# Minibinder variants against a 14-3-3 beta-like protein

A glutamate on a target loop sits at the edge of an otherwise largely helical site, lined with leucines, valines and tyrosines. The target is tyrosine 3-monooxygenase/tryptophan 5-monooxygenase activation protein, beta polypeptide like.

Target sequence: MSESSQKELVQKAKLAEQAERYDDMAEAMKAVTEEGEELTNEERNLLSVAYKNVVGARRSSWRVVSSIEQKADSSEGKQARVKEYREKIEKELKDICNDVLVSLVLGVSSYNKNMNKQLCFC

Starting 86-residue minibinder: SSSSASPSAKDVKLFTKAFAKAVELIRRMLNGEDEDEDFPFEDEDDARLAGMSLRELLRLMRSLGIKNGLLSPSNAVRFDILIEMV

Predicted structure:
Amino acid sequence: MSESSQKELVQKAKLAEQAERYDDMAEAMKAVTEEGEELTNEERNLLSVAYKNVVGARRSSWRVVSSIEQKADSSEGKQARVKEYREKIEKELKDICNDVLVSLVLGVSSYNKNMNKQLCFC
Amino acid sequence: SSSSASPSAKDVKLFTKAFAKAVELIRRMLNGEDEDEDFPFEDEDDARLAGMSLRELLRLMRSLGIKNGLLSPSNAVRFDILIEMV
């Protein structure tokens, strides 16, 4: 990807941060990482901030809903709805985890592939 | 055929096994399922890894990867993100 396209994604991530739209910020930085090139110091910081906020928000919501679930005094419909909502948040966390994992697998594989001639493994 | 300043073959092997194990554990977590069998006997590395939590595996991988030049700074950030999540 061109330097110009990468700069546009970084700019989008900065705008999303200013707008407190951290899901958009994470998506933009995910796209930057998909280029496979080493991130600059600025890009690494943006990536870290984006995912920290996205994860933090879901974990905070999860704690609130889990607290409500533990205090539920057995209204059958309420318990079912609270459980469903907690599971929805858990799915969101799992999807975020999967995004980061895929990026990591690809990044580690690519990095070591580029190091192949230096490591002299056949 | 590493020089003395090169990656340790032992550490690279351990990193690779830990990586495979961590990916498997995450896939099970994402699917909400158990993989019924462990790998109890191949060597000391397998036994060590079998007893580790996902968070411990990720920390080990980050440490070994940095020590042995297997991780770029960008990949180290990705490990930090995953460690925070699990």

The binder meets this site through helix 1, helix 4 and the loop before helix 4. All structures and outcomes here come from computer modelling and remain untested by experiment. Each variant is compared with the parent sequence, meaning the best design so far, and substitutions are always in the binder.

## L70A and E84D

Loop residue L70 and helix 4 residue E84 make backbone hydrogen bonds to target N112 and R59, respectively. Shortening both greatly reduces predicted binding. D84 adds a salt bridge to R59, but A70 loses the N112 bond and only grazes target Y111, making the loop the likelier culprit.

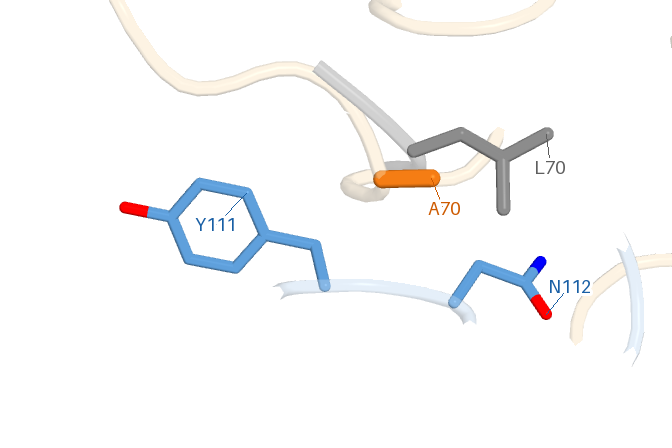
L70A beside target Y111 and N112, with the old side chain gray, the new one orange and target residues blue. The close-ups each come from a single predicted structure, whose polar contacts are dashed; only those that persist from model to model count as bonds in the text.

## L70I and N75Y

L70 bonds to target N112, while N75 in helix 4 touches target L104, G107 and V108. Predicted binding falls sharply. The hydrogen bonds to N112 and the G107 backbone both disappear, perhaps because branching or aromatic bulk displaces this segment.

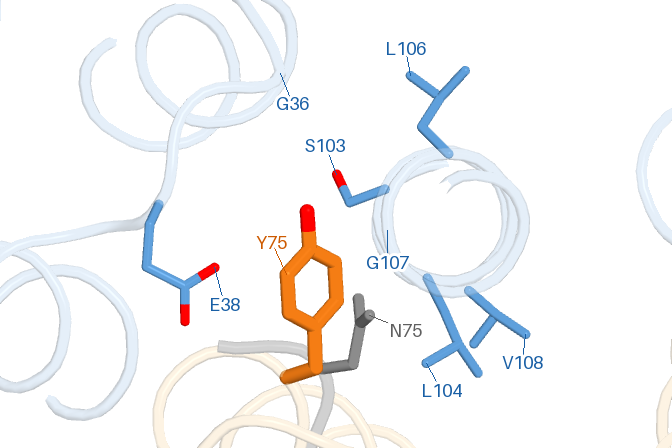
N75Y near target L104, G107 and V108.

## I26L and S74E

I26 in helix 1 rests against target L101, and S74 in helix 4 hydrogen-bonds to target E38 and L39. Predicted binding is essentially unchanged. L26 keeps its contact, while E74 gives up the bonds and lies against target T33 and L39. New contacts elsewhere may compensate.

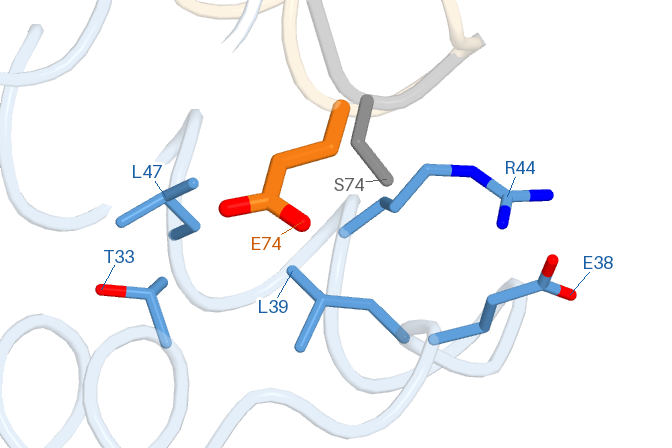
S74E near target T33, E38 and L39.

## N75D

Binder N75 hydrogen-bonds to the backbone of target G107. Aspartate improves predicted binding and enters the parent sequence. D75 keeps the same neighbours but bonds to the V108 backbone, a small shift that does not clearly explain the gain.

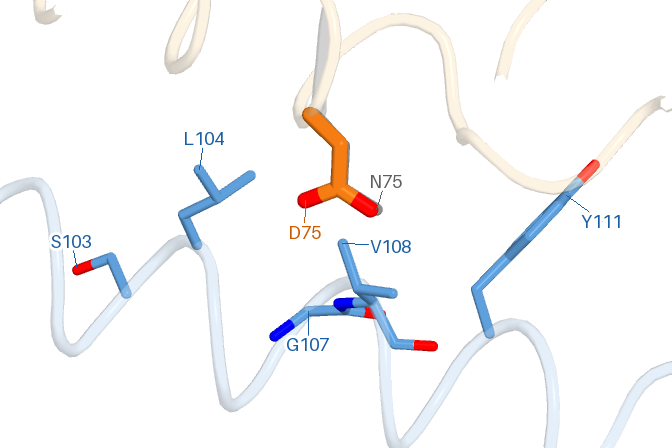
N75D beside target L104, G107 and V108.

## L82Y

L82 in helix 4 sits against target V100 and L101. With tyrosine, predicted binding is greatly reduced. The binder cannot be placed reliably, possibly because the large, polar-tipped ring does not fit this aliphatic patch.

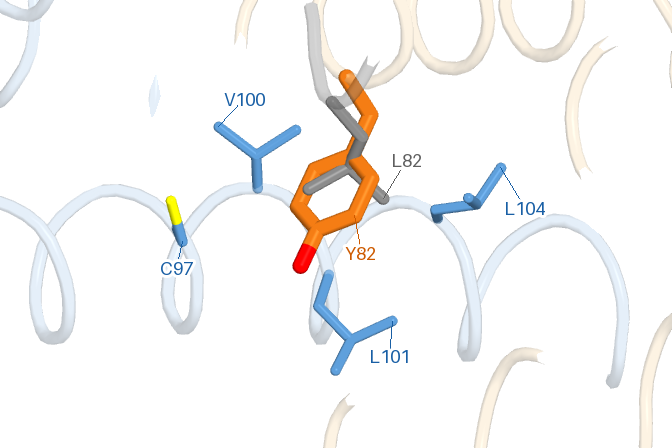
L82Y with target C97, V100, L101 and L104.

## A5D and L70N

Loop residue A5 has no stable target contact, whereas L70 touches and bonds to target N112. The pair strongly reduces predicted binding. D5 stays unengaged, N70 switches to target Y111, and binder D75 loses target V108. A shifted loop is the plausible cause.

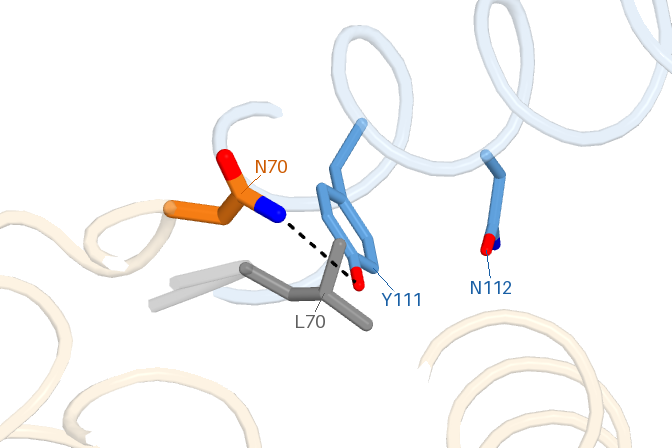
L70N beside target Y111 and N112.

## S74T and R78W

In helix 4, S74 bonds to target E38 and R78 lies along target S103 and L104. Predicted binding improves, and both substitutions carry forward. T74 preserves the E38 bonds, while W78 extends its reach to target T33, L47, Y51 and V100. The indole probably covers this largely nonpolar surface better, though the two effects are not separated here.

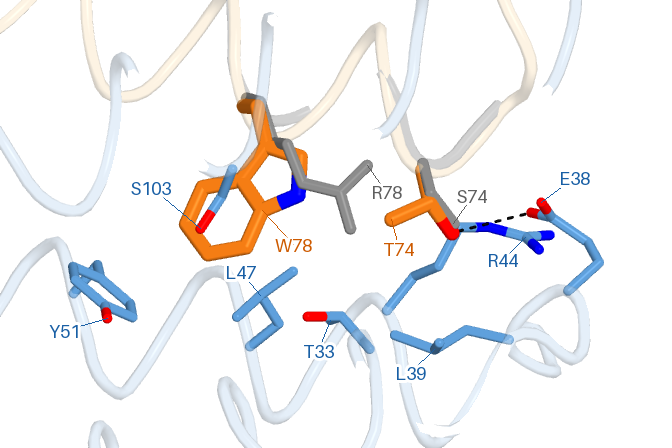
R78W and S74T with target T33, E38, L47 and Y51.

## F41I and D75N

Loop residue F41 makes no lasting target contact, and D75 bonds to the backbone of target V108. This variant improves predicted binding and becomes the parent sequence. I41 also stays off the target, and N75 touches V108 without the bond. The contacts do not explain the gain, which comes despite reversing a previously favorable substitution.

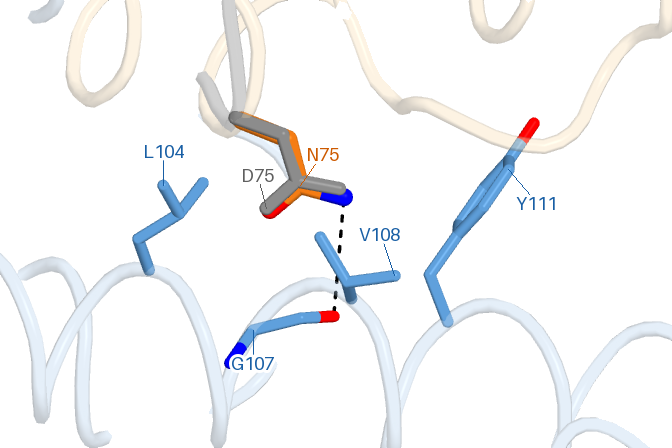
D75N near target G107, V108 and Y111.

## M85L

M85, at the end of helix 4, touches target V55, I96 and C97 and bonds through its backbone to R59. Leucine leaves predicted binding about the same, so methionine stays. L85 retains these contacts and adds target V100, suggesting that either hydrophobic side chain fits.

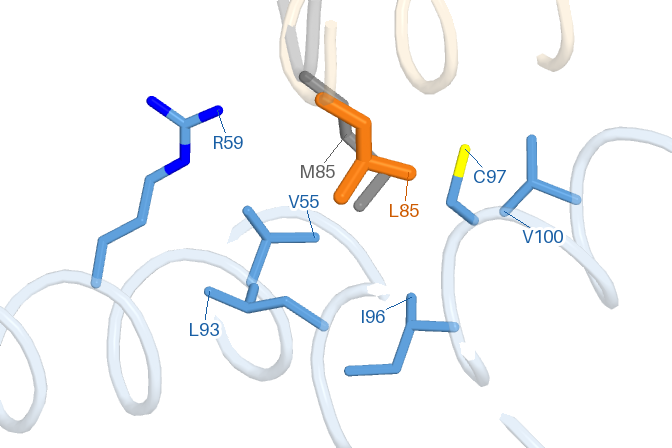
M85L among target V55, I96, C97 and V100.

## V12I and W78K

V12 in helix 1 brushes target L119, while W78 spans the patch around target Y51 and L104. Predicted binding is reduced. I12 makes no stable contact, and K78 hydrogen-bonds to target S103 but loses L47, Y51 and V100. The polar bonds apparently do not repay the lost coverage.

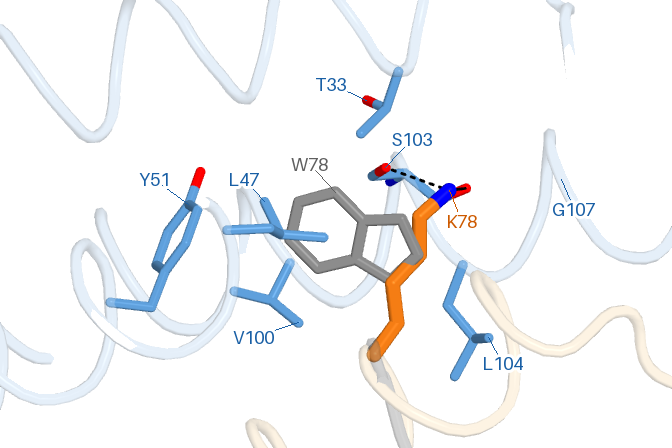
W78K with target L47, Y51, V100 and S103.

## W78R and E84D

W78 covers that same patch, and the E84 backbone bonds to target R59. There is no appreciable change in predicted binding, and the parent sequence stays. R78 covers less surface but hydrogen-bonds to target T33, while D84 adds a salt bridge to R59. These gains may offset the missing ring.

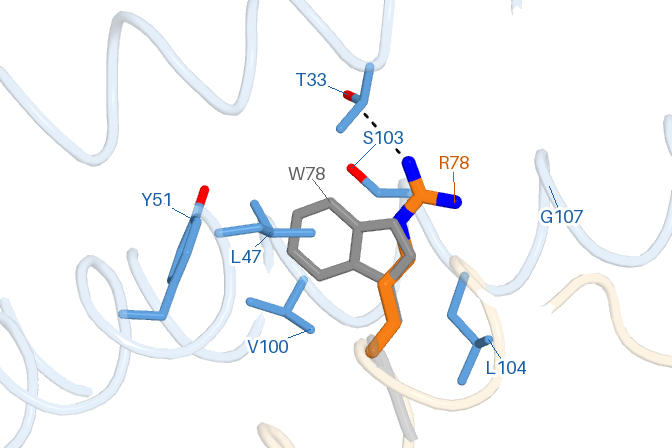
W78R with target T33, S103 and L104.

## T74S and W78R

T74 bonds to target E38, one helical turn from W78 and its broad nonpolar contact. Restoring the starting residues reduces predicted binding severely. S74 keeps the E38 bonds, but R78 touches only target S103 and L104. Given the previous variant, the cost of arginine seems to depend on the accompanying residues at 74 and 84.

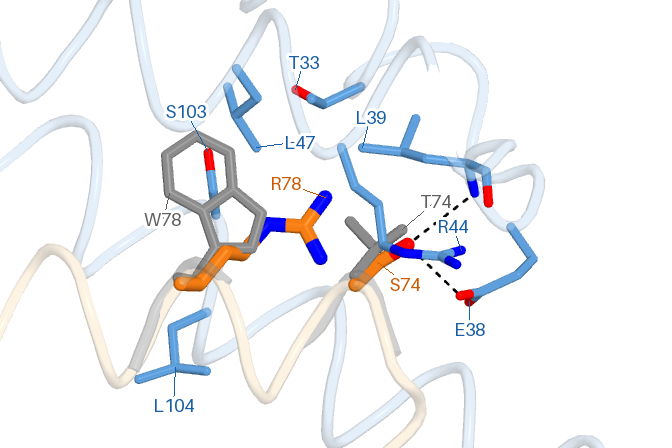
W78R and T74S near target E38, L47, S103 and L104.

## F19L and W78H

F19 in helix 1 contacts target V105, V108 and F121, and W78 reaches from target L104 across to L47. Predicted binding drops. L19 has no steady partner, and H78 keeps only target V100, S103 and L104. Either smaller side chain could account for the loss.

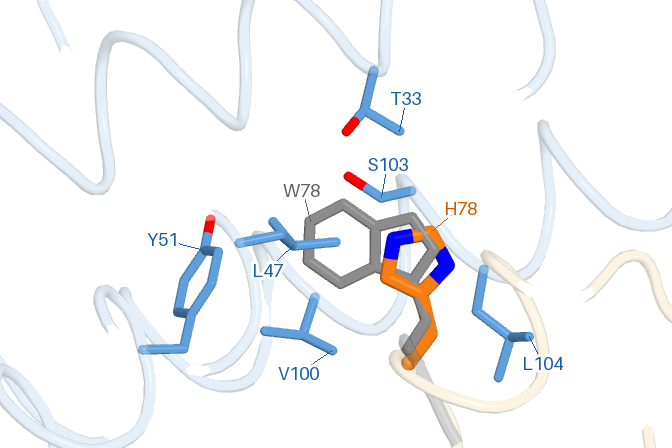
W78H with target L47, Y51, V100 and L104.

## G69L

The backbone of loop residue G69 bonds to target K117. Leucine brings a large reduction in predicted binding. That bond vanishes, as does the one from binder L70 to target N112. Glycine probably permits a loop shape that leucine cannot easily adopt.

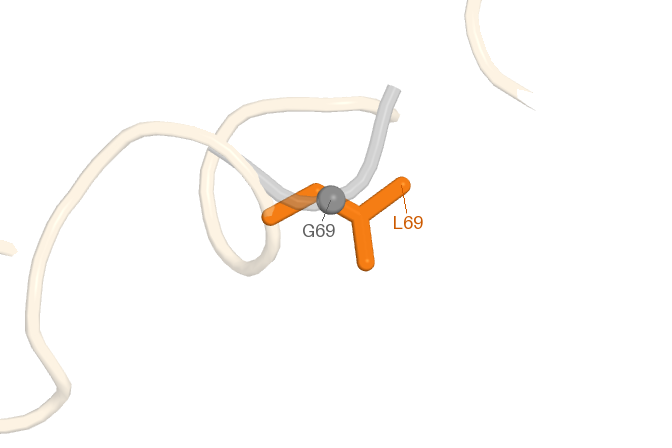
G69L with the old binder laid onto the new pose and no target residue close enough to draw.

## L30F and F79W

L30 in helix 1 meets target K94, C97 and N98, and F79 in helix 4 meets target L104. Predicted binding is much lower. F30 trades N98 for L101 and W79 keeps L104, while binder F15 and F19 move from target V108 toward M115. The added bulk may push helix 1 out of position.

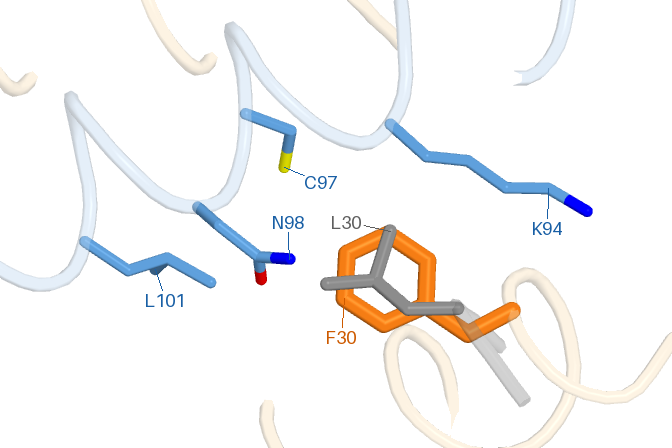
L30F beside target K94, C97, N98 and L101.

## M29R and I81K

M29 in helix 1 grazes target C97, while I81 in helix 4 rests on target Y51 and V100. The two substitutions cut predicted binding steeply. The binder takes a different pose, with R29 near target Y111 and K81 against V105, plausibly to avoid burying a charge.

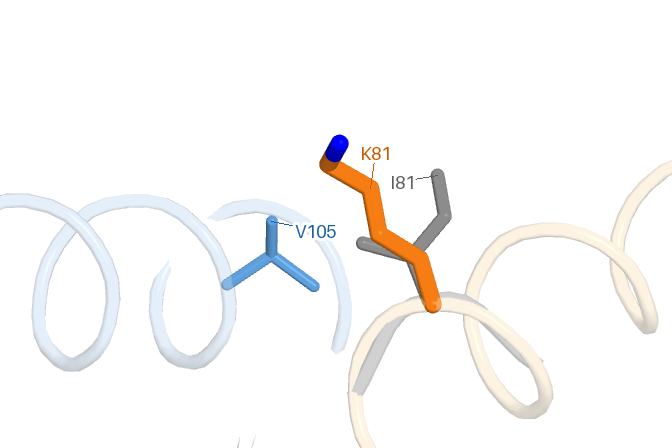
I81K and target V105, with the old binder laid onto the new pose.

## W78S and L82I

W78 fills its broad patch and shares target V100 with L82. Predicted binding is greatly reduced. I82 touches target V100 and L101, but S78 reaches only L104, and the loop loses its bond to target N112. Removing the ring is the likelier cause.

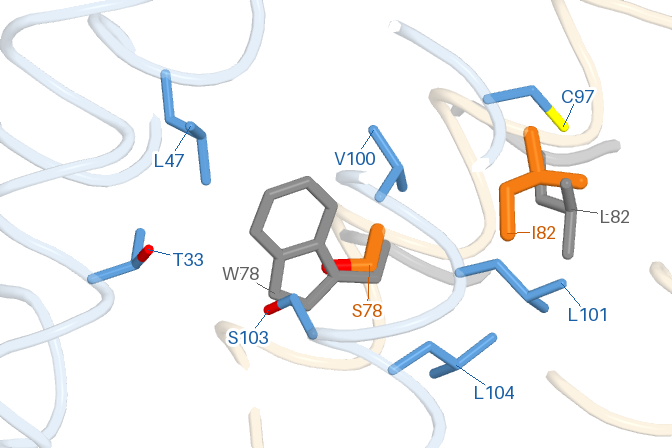
W78S and L82I with target L47, V100, L101 and L104.

## L30Y and I81V

L30 contacts target K94, C97 and N98, and I81 contacts target Y51 and V100. Predicted binding falls far below that of the parent sequence. Y30 loses N98, while V81 keeps both partners. Crowding at 30 or looser packing at 81 could be responsible, though the contacts change little for so large an effect.

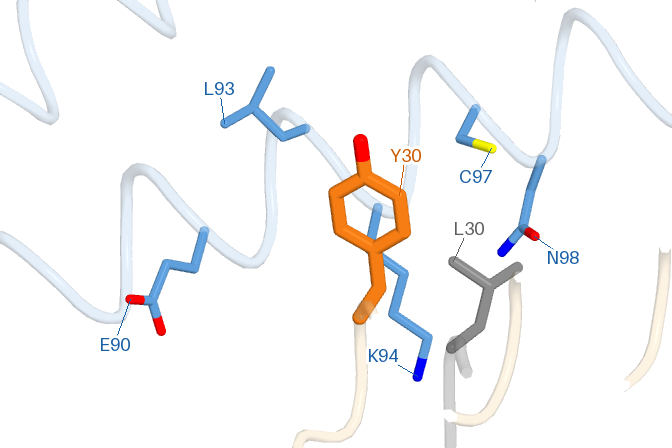
L30Y near target K94, C97 and N98.

## The best design and what the target favors

The best design comes from the F41I and D75N variant: SSSSASPSAKDVKLFTKAFAKAVELIRRMLNGEDEDEDFPIEDEDDARLAGMSLRELLRLMRSLGIKNGLLSPTNAVWFDILIEMV

It differs from the start by F41I, S74T and R78W, since position 75 returns to asparagine. Its predicted binding is greatly improved over the start, and its interface is modelled with confidence.

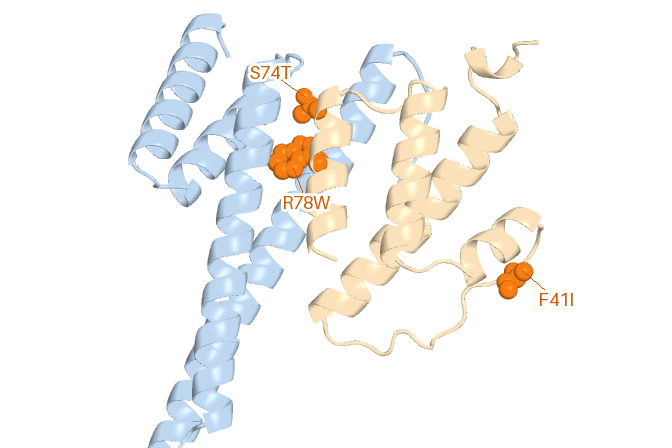
The final complex, with the target pale blue, the binder pale orange and side chains that differ from the start as orange spheres.

The predictions favor a hydrophobic face on binder helix 4, with tryptophan at 78 and aliphatic residues at 81 and 82. Position 85 accepts methionine or leucine. Threonine at 74 hydrogen-bonds to target E38, and position 75 suits a compact asparagine or aspartate. In the preceding loop, G69 and L70 support backbone bonds to target K117 and N112. On helix 1, the favored design keeps aromatic F15 and F19 against target V108 and F121, with leucine at 30.

The clearest things to avoid are leucine at 69 and tyrosine at 82, each tested alone. Paired substitutions also argue against replacing L70, placing aromatics at 30 or 75, putting a charge at 81, or giving up the ring at 78 without a compensating interaction.